Side-chain swaps in a minibinder against a bacteriophage protein

The target is a bacteriophage protein from Burkholderiaceae.

Target sequence: MSLNFSIFENDFFPNGRSITDRSGIESCAVDDFFRGKRRFDITIKELKESYECDESACLTFMEPAAFSFFLPLFIKIAICDYDDAGNIPDSLVCKLHRMATGGENDWLNEVLRSYSKDQRNIIIDFLDAMSRTEWRYHAPDLAFEAARLLREKF

Starting binder: MKKSIKETFKEFHQLAFNLFLGMLKGDYSLLDEFLEFMSNVPEEYLKEFEEVFKENYKEYFGKDVN

This is the structural model for those sequences.
Amino acid sequence: MSLNFSIFENDFFPNGRSITDRSGIESCAVDDFFRGKRRFDITIKELKESYECDESACLTFMEPAAFSFFLPLFIKIAICDYDDAGNIPDSLVCKLHRMATGGENDWLNEVLRSYSKDQRNIIIDFLDAMSRTEWRYHAPDLAFEAARLLREKF
Amino acid sequence: MKKSIKETFKEFHQLAFNLFLGMLKGDYSLLDEFLEFMSNVPEEYLKEFEEVFKENYKEYFGKDVN
């Protein structure tokens, strides 16, 4: 599977915007690690070597603007670096499934407000890819359901 | 215990994730293992793990955990 990530610019997250609320250990660690970096310059190697907590949980601590900004990075890692990504693919599928099925319509709309149709399709294509494989620690039924639900909402 | 902060946080998230996946299917068989892990968590991380678990539970099931 080859996804076109060039439709997301390799840019910096705005300095004046919060990445996390810094309310706990992990939220502080996420804020400290991701600040001042270009979206796609972050690598799975850097996350495994330099991020101090669980790299598969990073997105769950992000405020909506940071979540939407860094989501393509984690999708790219899950697809392009799957063998090194650990639990990132499964965590990402689960989070997207929760957004698609839960009472998070305001969160989902806020996170994806700035996404074009093509950018939203990257999310669908990722979930379709995850639903079609025999991943050892992956729940393909969650990926299939999330893709179906997000097609309805998109 | 000689586990790094990174190893401890990764273990928490993996156990919590597997427990949530089971609970979606009505399978609570991993609950005892999760509770045993939590009973041995260093005191300095316990509040963090409890709050994260509660927030994830509420996000997914739409109600507070008991």
């Amino acid at each position: 599977m080859s996804l076109n990530f060039s439709i997301f610019e390799n840019d910096f997250f705005p300095n004046g915007r919060s990445i996390t609320d810094r309310s706990g250990i992990e939220s502080c660690a996420v804020d400290d690690f991701f600040r001042g970096k270009r979206r796609f310059d972050i690598t799975i190697k850097e996350l495994k070597e330099s991020y101090e907590c669980d790299e598969s949980a990073c997105l769950t601590f992000m405020e909506p603007a940071a979540f939407s900004f860094f989501l393509p990075l984690f999708i790219k890692i899950a697809i392009c670096d799957y063998d090194d990504a650990g639990n990132i693919p499964d965590s990402l599928v689960c989070k997207l499934h929760r957004m698609a099925t839960g009472g998070e319509n305001d969160w989902l709309n806020e996170v994806l407000r700035s996404y074009s149709k093509d950018q939203r399709n990257i999310i669908i294509d990722f979930l379709d890819a995850m639903s079609r494989t025999e991943w050892r620690y992956h729940a393909p039924d969650l990926a299939f359901e999330a893709a179906r639900l997000l097609r309805e909402k998109f | 215990m000689k586990k790094s902060i990174k190893e401890t946080f990764k273990e928490f998230h993996q156990l919590a994730f597997n427990l949530f996946l089971g609970m979606l299917k009505g399978d609570y068989s991993l609950l005892d293992e999760f509770l045993e892990f939590m009973s041995n968590v260093p005191e300095e991380y316990l509040k963090e793990f409890e709050e994260v678990f509660k927030e994830n539970y509420k996000e997914y099931f739409g109600k507070d955990v008991n």

All structures and outcomes here are computed predictions, untested by experiment.

Trial 1. The binder received E44V, E59K and Y60L. Its Glu44 had grazed target Ile25, Glu59 had formed salt bridges with target Lys95 and Arg98, and Tyr60 had hydrogen-bonded to target His97. The swaps left the predicted hold looser than that of the incumbent, the starting design. Leu60 lost the hydrogen bond, and Lys59 faced target Lys95, probably trading attraction for repulsion.

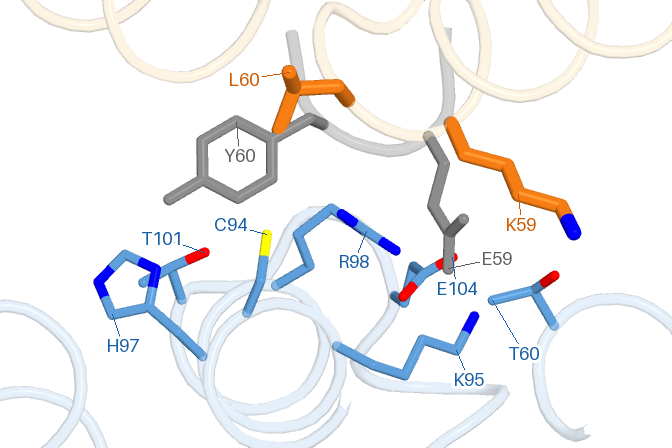
E59K and Y60L near target Lys95, His97 and Arg98, with old side chains gray, new ones orange and target residues blue. Dashes in these pictures mark polar contacts in a single prediction; only those that persist from model to model count as bonds in the text.

Trial 2. Next came K6F, F9A, Y45R and Y60E. Binder Lys6 had hydrogen-bonded to the backbone of target Leu47, Tyr51 and Cys53 and paired with target Glu55. Phe9 and Tyr45 had rested on target Ile25, Tyr60 on target Arg98. With these swaps, predicted binding weakened sharply. No reliable pose emerged, perhaps because phenylalanine cannot replace lysine's polar bonds and alanine offers little packing.

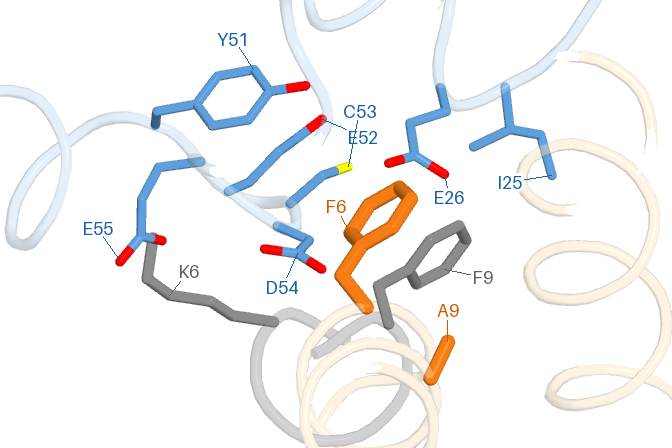
K6F and F9A beside target Ile25, Cys53 and Glu55.

Trial 3. This trial combined H13S, Q14A and K25M. Binder His13 had hydrogen-bonded to target Glu26 and lain against Asp54, Ala57 and Phe61, while the other two merely brushed the target. With the swaps in place, modelled binding fell steeply. The complex could not be placed confidently; serine was plausibly too small for the histidine's site.

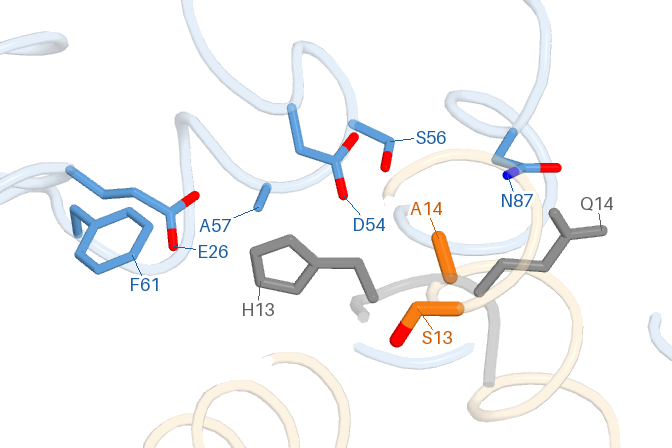
H13S and Q14A near target Glu26, Phe61 and Asn87.

Trial 4. K10E, H13N and Y45L altered binder Lys10, salt-bridged to target Asp54 and Glu55, along with His13 and Tyr45, which met target Glu26 and Ile25 respectively. In silico, they lowered affinity greatly. Glu10 put acid beside acids, Asn13 reached only target Asp54, and Leu45 scarcely met Ile25. Repulsion and lost packing probably both contributed.

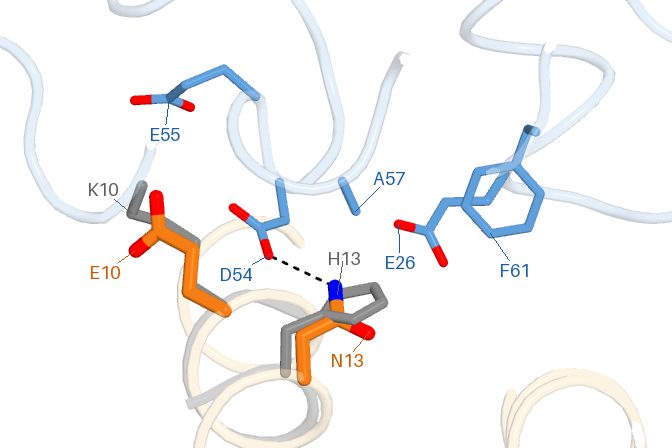
H13N and K10E near target Glu26, Asp54 and Glu55.

Trial 5. The swaps were H13F, Q14H, F17G and E44F. Binder His13 had bonded to target Glu26 and Phe17 had covered target Asp90 and Cys94; the others were peripheral. The computed outcome against the incumbent was strongly negative for binding. No dependable pose was found. Phenylalanine lacks histidine's hydrogen-bonding nitrogens, and glycine may have both removed packing and loosened the helix.

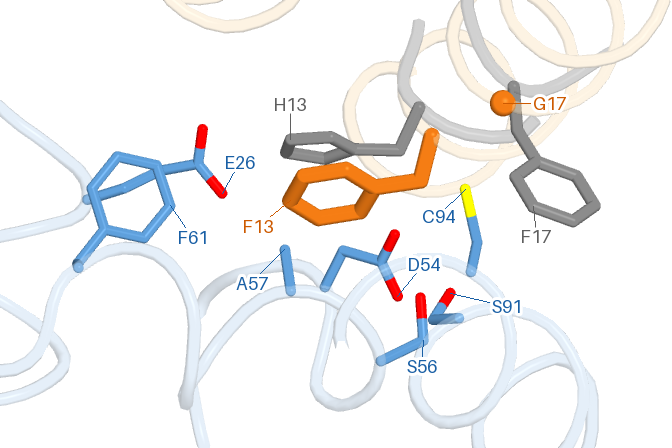
H13F and F17G, overlaid on the earlier pose, near target Glu26, Phe61 and Cys94.

Trial 6. F9Y, E48A and Y60L came together. Binder Phe9 had lain on target Ile25, Glu26 and Cys53, Glu48 had bonded to the backbone of target Ile25 and Glu26, and Tyr60 to target His97. Carrying them, the design was predicted to bind much more weakly. Tyr9 kept the same partners, but Ala48 made no lasting contact and Leu60 only packed, suggesting that lost hydrogen bonds mattered.

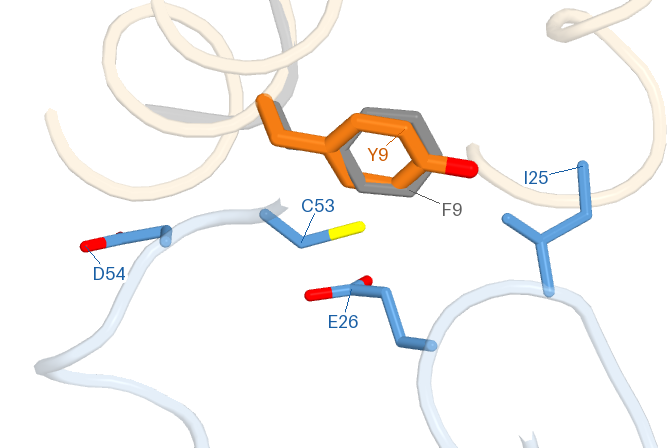
F9Y against target Ile25, Glu26 and Cys53.

Trial 7. The binder took K10T, E48D and N56E. Its Lys10 had paired with target Asp54 and Glu55, Glu48 had gripped the target backbone close to acidic Glu26, and Asn56 had grazed target Arg98. The swaps left the predicted hold tighter, and all three entered the new incumbent. Thr10 still touched target Asp54, Asp48 kept a backbone bond to target Ile25, and binder Ile5 gained contact with target Cys53. The shorter acid may have eased repulsion from Glu26, though no swap was isolated.

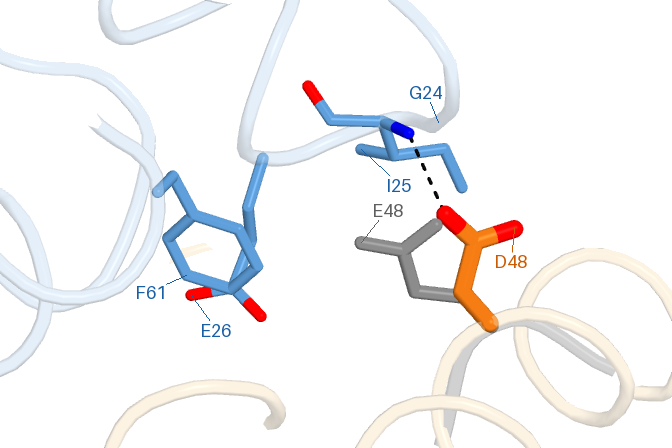
E48D beside target Gly24, Ile25 and Glu26.

Trial 8. H13Y, Y45N, D48I and E59Y followed. Binder His13 had engaged target Glu26, Tyr45 and Asp48 target Ile25, and Glu59 target Lys95 and Arg98. With these swaps, modelled binding weakened greatly. The pose was uncertain, but isoleucine's side chain cannot hydrogen-bond, Tyr59 lacks a charge, and Tyr13 may have been too bulky.

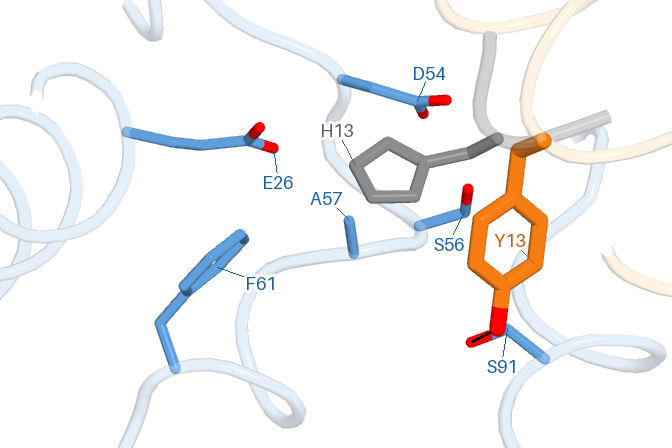
H13Y near target Glu26, Asp54 and Phe61.

Trial 9. This trial made K6L, F9I, V52T and E56K. Binder Lys6 and Phe9 had flanked target Cys53, Val52 had touched target Phe61, and Glu56 had brushed target Thr60. With them in place, predicted binding fell sharply. No trustworthy pose resulted; losing both the lysine's amine and the aromatic ring was a plausible cause.

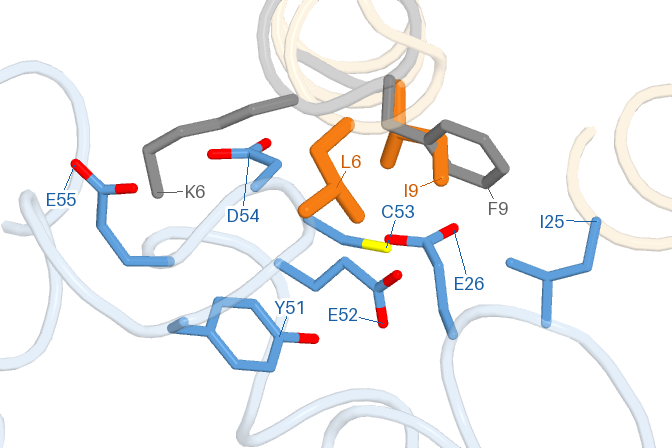
K6L and F9I, overlaid on the earlier pose, near target Ile25, Cys53 and Glu55.

Trial 10. I5A, K6R and E44K changed binder Ile5, resting on target Cys53, Lys6, bonded to the target backbone, and Glu44, grazing target Ile25. In silico, they lowered affinity. Arg6 kept the salt bridge to target Glu55 but lost the bond to Leu47, and Ala5 no longer packed against Cys53. Either loss could have been responsible.

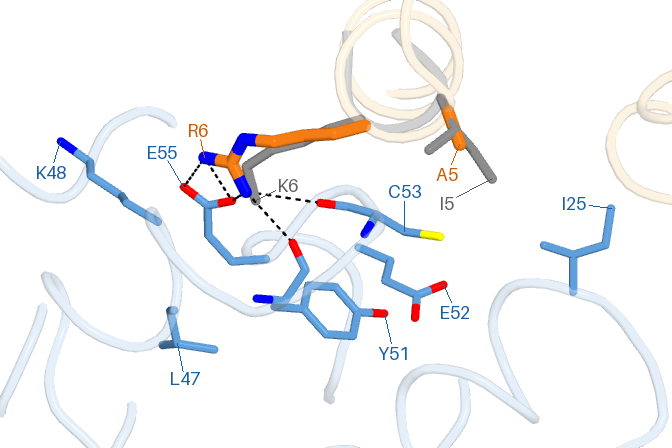
K6R and I5A near target Leu47, Cys53 and Glu55.

Trial 11. K6P, Q14E, F17Y and L21P all lay in the binder's first helix. Lys6 had paired with target Glu55, Phe17 had covered target Cys94, and Gln14 and Leu21 had skimmed target Asn87 and Leu142. The computed outcome was heavily negative for binding. The binder found no convincing pose, possibly because prolines disrupt helices.

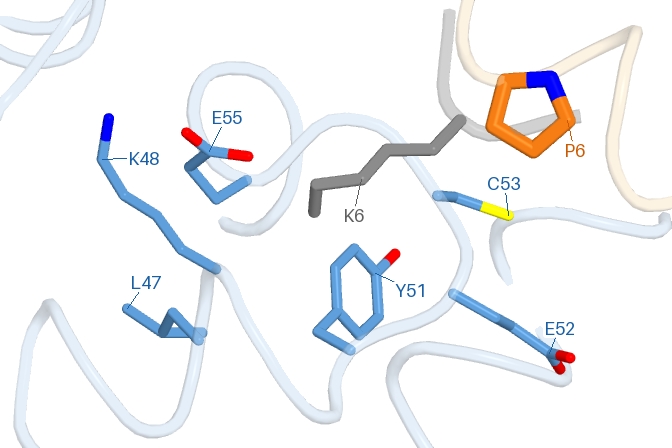
K6P near target Leu47, Tyr51 and Glu55.

Trial 12. The swaps were Q14R, E44K and Y60F. Binder Gln14 and Glu44 had only skirted the target, while Tyr60 in this incumbent hydrogen-bonded to target Arg98. Carrying them, the design was predicted to bind about as well as the incumbent, which stayed. Arg14 and Lys44 remained marginal. Phe60 lay against target Cys94 and Arg98, perhaps offsetting the missing hydroxyl.

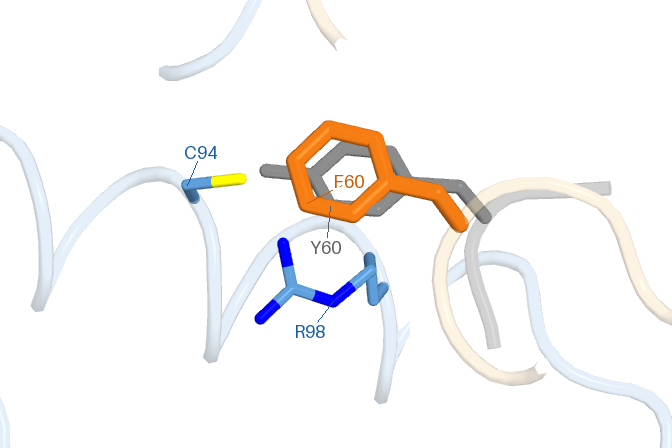
Y60F beside target Cys94 and Arg98.

Trial 13. This trial joined F9Y, Q14S, D48E and Y60F. Binder Phe9 and Asp48 had met target Ile25, Gln14 had grazed target Asn87, and Tyr60 had bonded to target Arg98. The swaps left the predicted hold far looser. Tyr9 kept its partners, Glu48 again approached target Glu26, Phe60 lost target Arg98, and binder Ile5 and Glu59 shed packing. These modest changes did not clearly explain so large a drop.

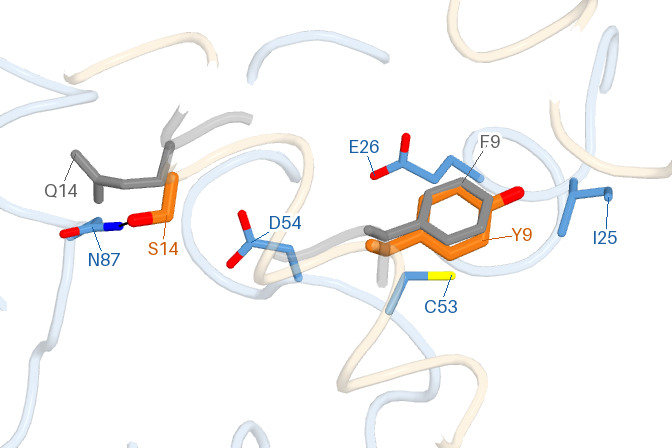
F9Y and Q14S near target Ile25, Cys53 and Asn87.

Trial 14. Next were F9N, F17Y, D48T and E56L. Binder Phe9 and Asp48 had contacted target Ile25, Phe17 had covered target Asp90 and Cys94, and Glu56 had brushed target Thr60. With these swaps, predicted binding weakened greatly. Asn9 and Tyr17 gained hydrogen bonds, but Asn9 left target Ile25 and Cys53, and Thr48 lost the backbone bond. The new polar contacts apparently did not compensate.

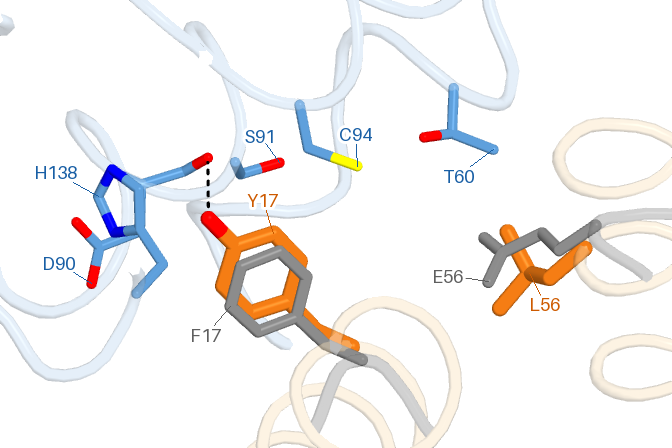
F17Y and E56L near target Thr60, Asp90 and Cys94.

Trial 15. The binder received K6L, Q14M, F17A and L21K. Its Lys6 had bonded to the target backbone, Phe17 had rested on target Cys94, and the other two had made glancing contacts. With the swaps in place, modelled binding fell steeply. No pose was credible, perhaps because two separate anchors were removed together.

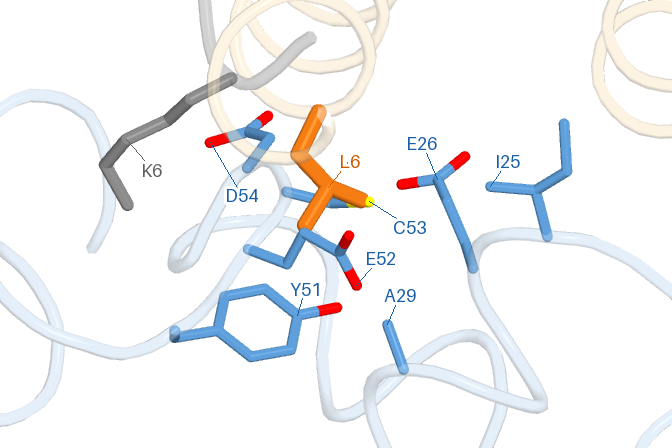
K6L, overlaid on the earlier pose, near target Tyr51, Glu52 and Cys53.

Trial 16. I5Q, F9Y, N18H and V52I were combined. Binder Ile5 and Phe9 had touched target Cys53, Val52 had touched target Phe61, and Asn18 had no steady partner. In silico, the swaps raised affinity, and all four passed into the new incumbent. Gln5 and Tyr9 kept their partners, and His18 stayed uninvolved. Ile52 also reached target Glu26, whose backbone gained a bond from binder Asp48 despite the nearby like charges, while binder Tyr45 left target Ile25. Fuller packing may have helped; Tyr9, also present in two weaker designs, could not be credited alone.

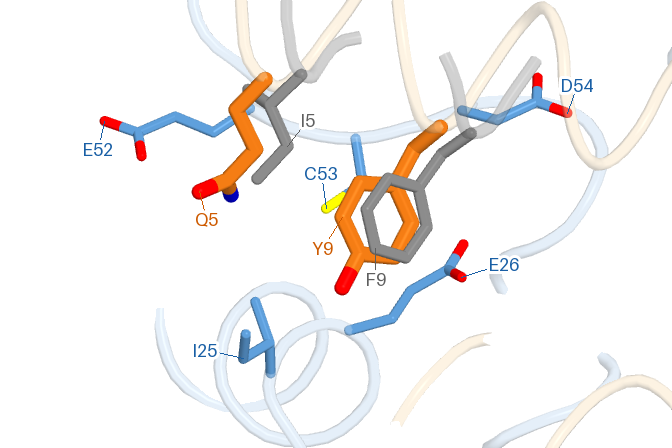
F9Y and I5Q near target Ile25, Glu26 and Cys53.

Trial 17. K6D, D48K and E59R reversed three binder charges. Lys6 had paired with target Glu55, Asp48 had bonded to the backbone of target Ile25 and Glu26, and Glu59 had paired with target Lys95 and Arg98. The computed outcome was strongly negative for binding. No reliable pose remained, probably because salt bridges became repulsions and lysine cannot accept backbone hydrogen bonds.

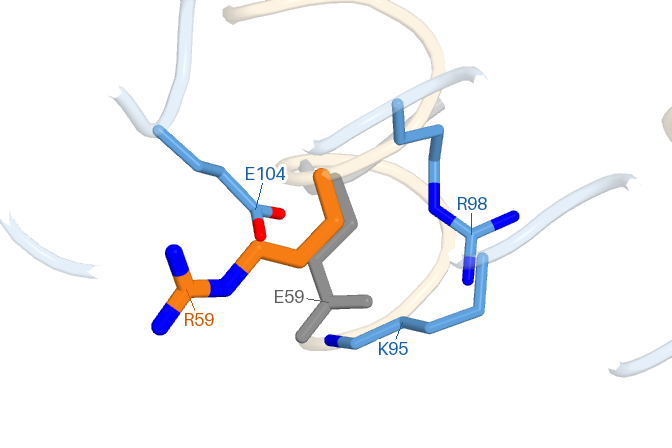
E59R, overlaid on the earlier pose, near target Lys95, Arg98 and Glu104.

The best predicted design came from trial 16, carrying I5Q, F9Y, K10T, N18H, E48D, V52I and N56E, with a confidently modelled interface.

Final binder: MKKSQKETYTEFHQLAFHLFLGMLKGDYSLLDEFLEFMSNVPEEYLKDFEEIFKEEYKEYFGKDVN

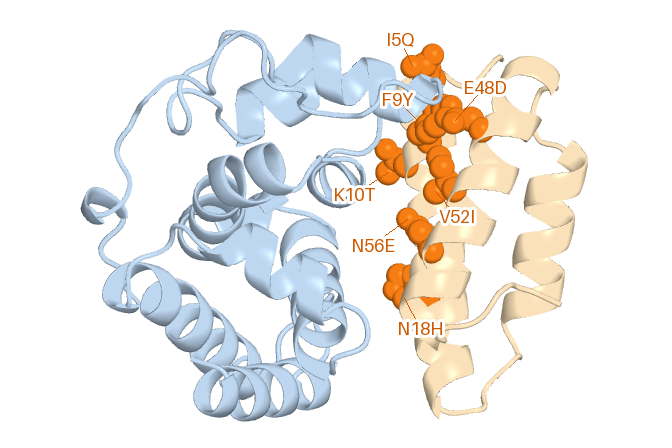
The final complex, with the target pale blue, the binder pale orange and side chains differing from the start as orange spheres.

Because swaps always came in groups, preferences at single positions are inferences. On the binder's first helix, the predictions favor Lys6 for the target's backbone carbonyls and Glu55, an aromatic ring at 9 over target Ile25 and Cys53, His13 against target Glu26 and Phe61, and Phe17 on target Asp90 and Cys94. On its third helix, they favor Asp48 for the backbone of target Ile25 and Glu26, an aliphatic residue such as Ile52 on target Phe61, Glu59 facing target Lys95 and Arg98, and an aromatic ring at 60 near Arg98. Binder position 10 tolerated threonine, and 14 and 44 tolerated basic residues. The predictions argue against reversing salt-bridge charges, shrinking the aromatic anchors, replacing Lys6 or His13, and putting proline or glycine in the first helix.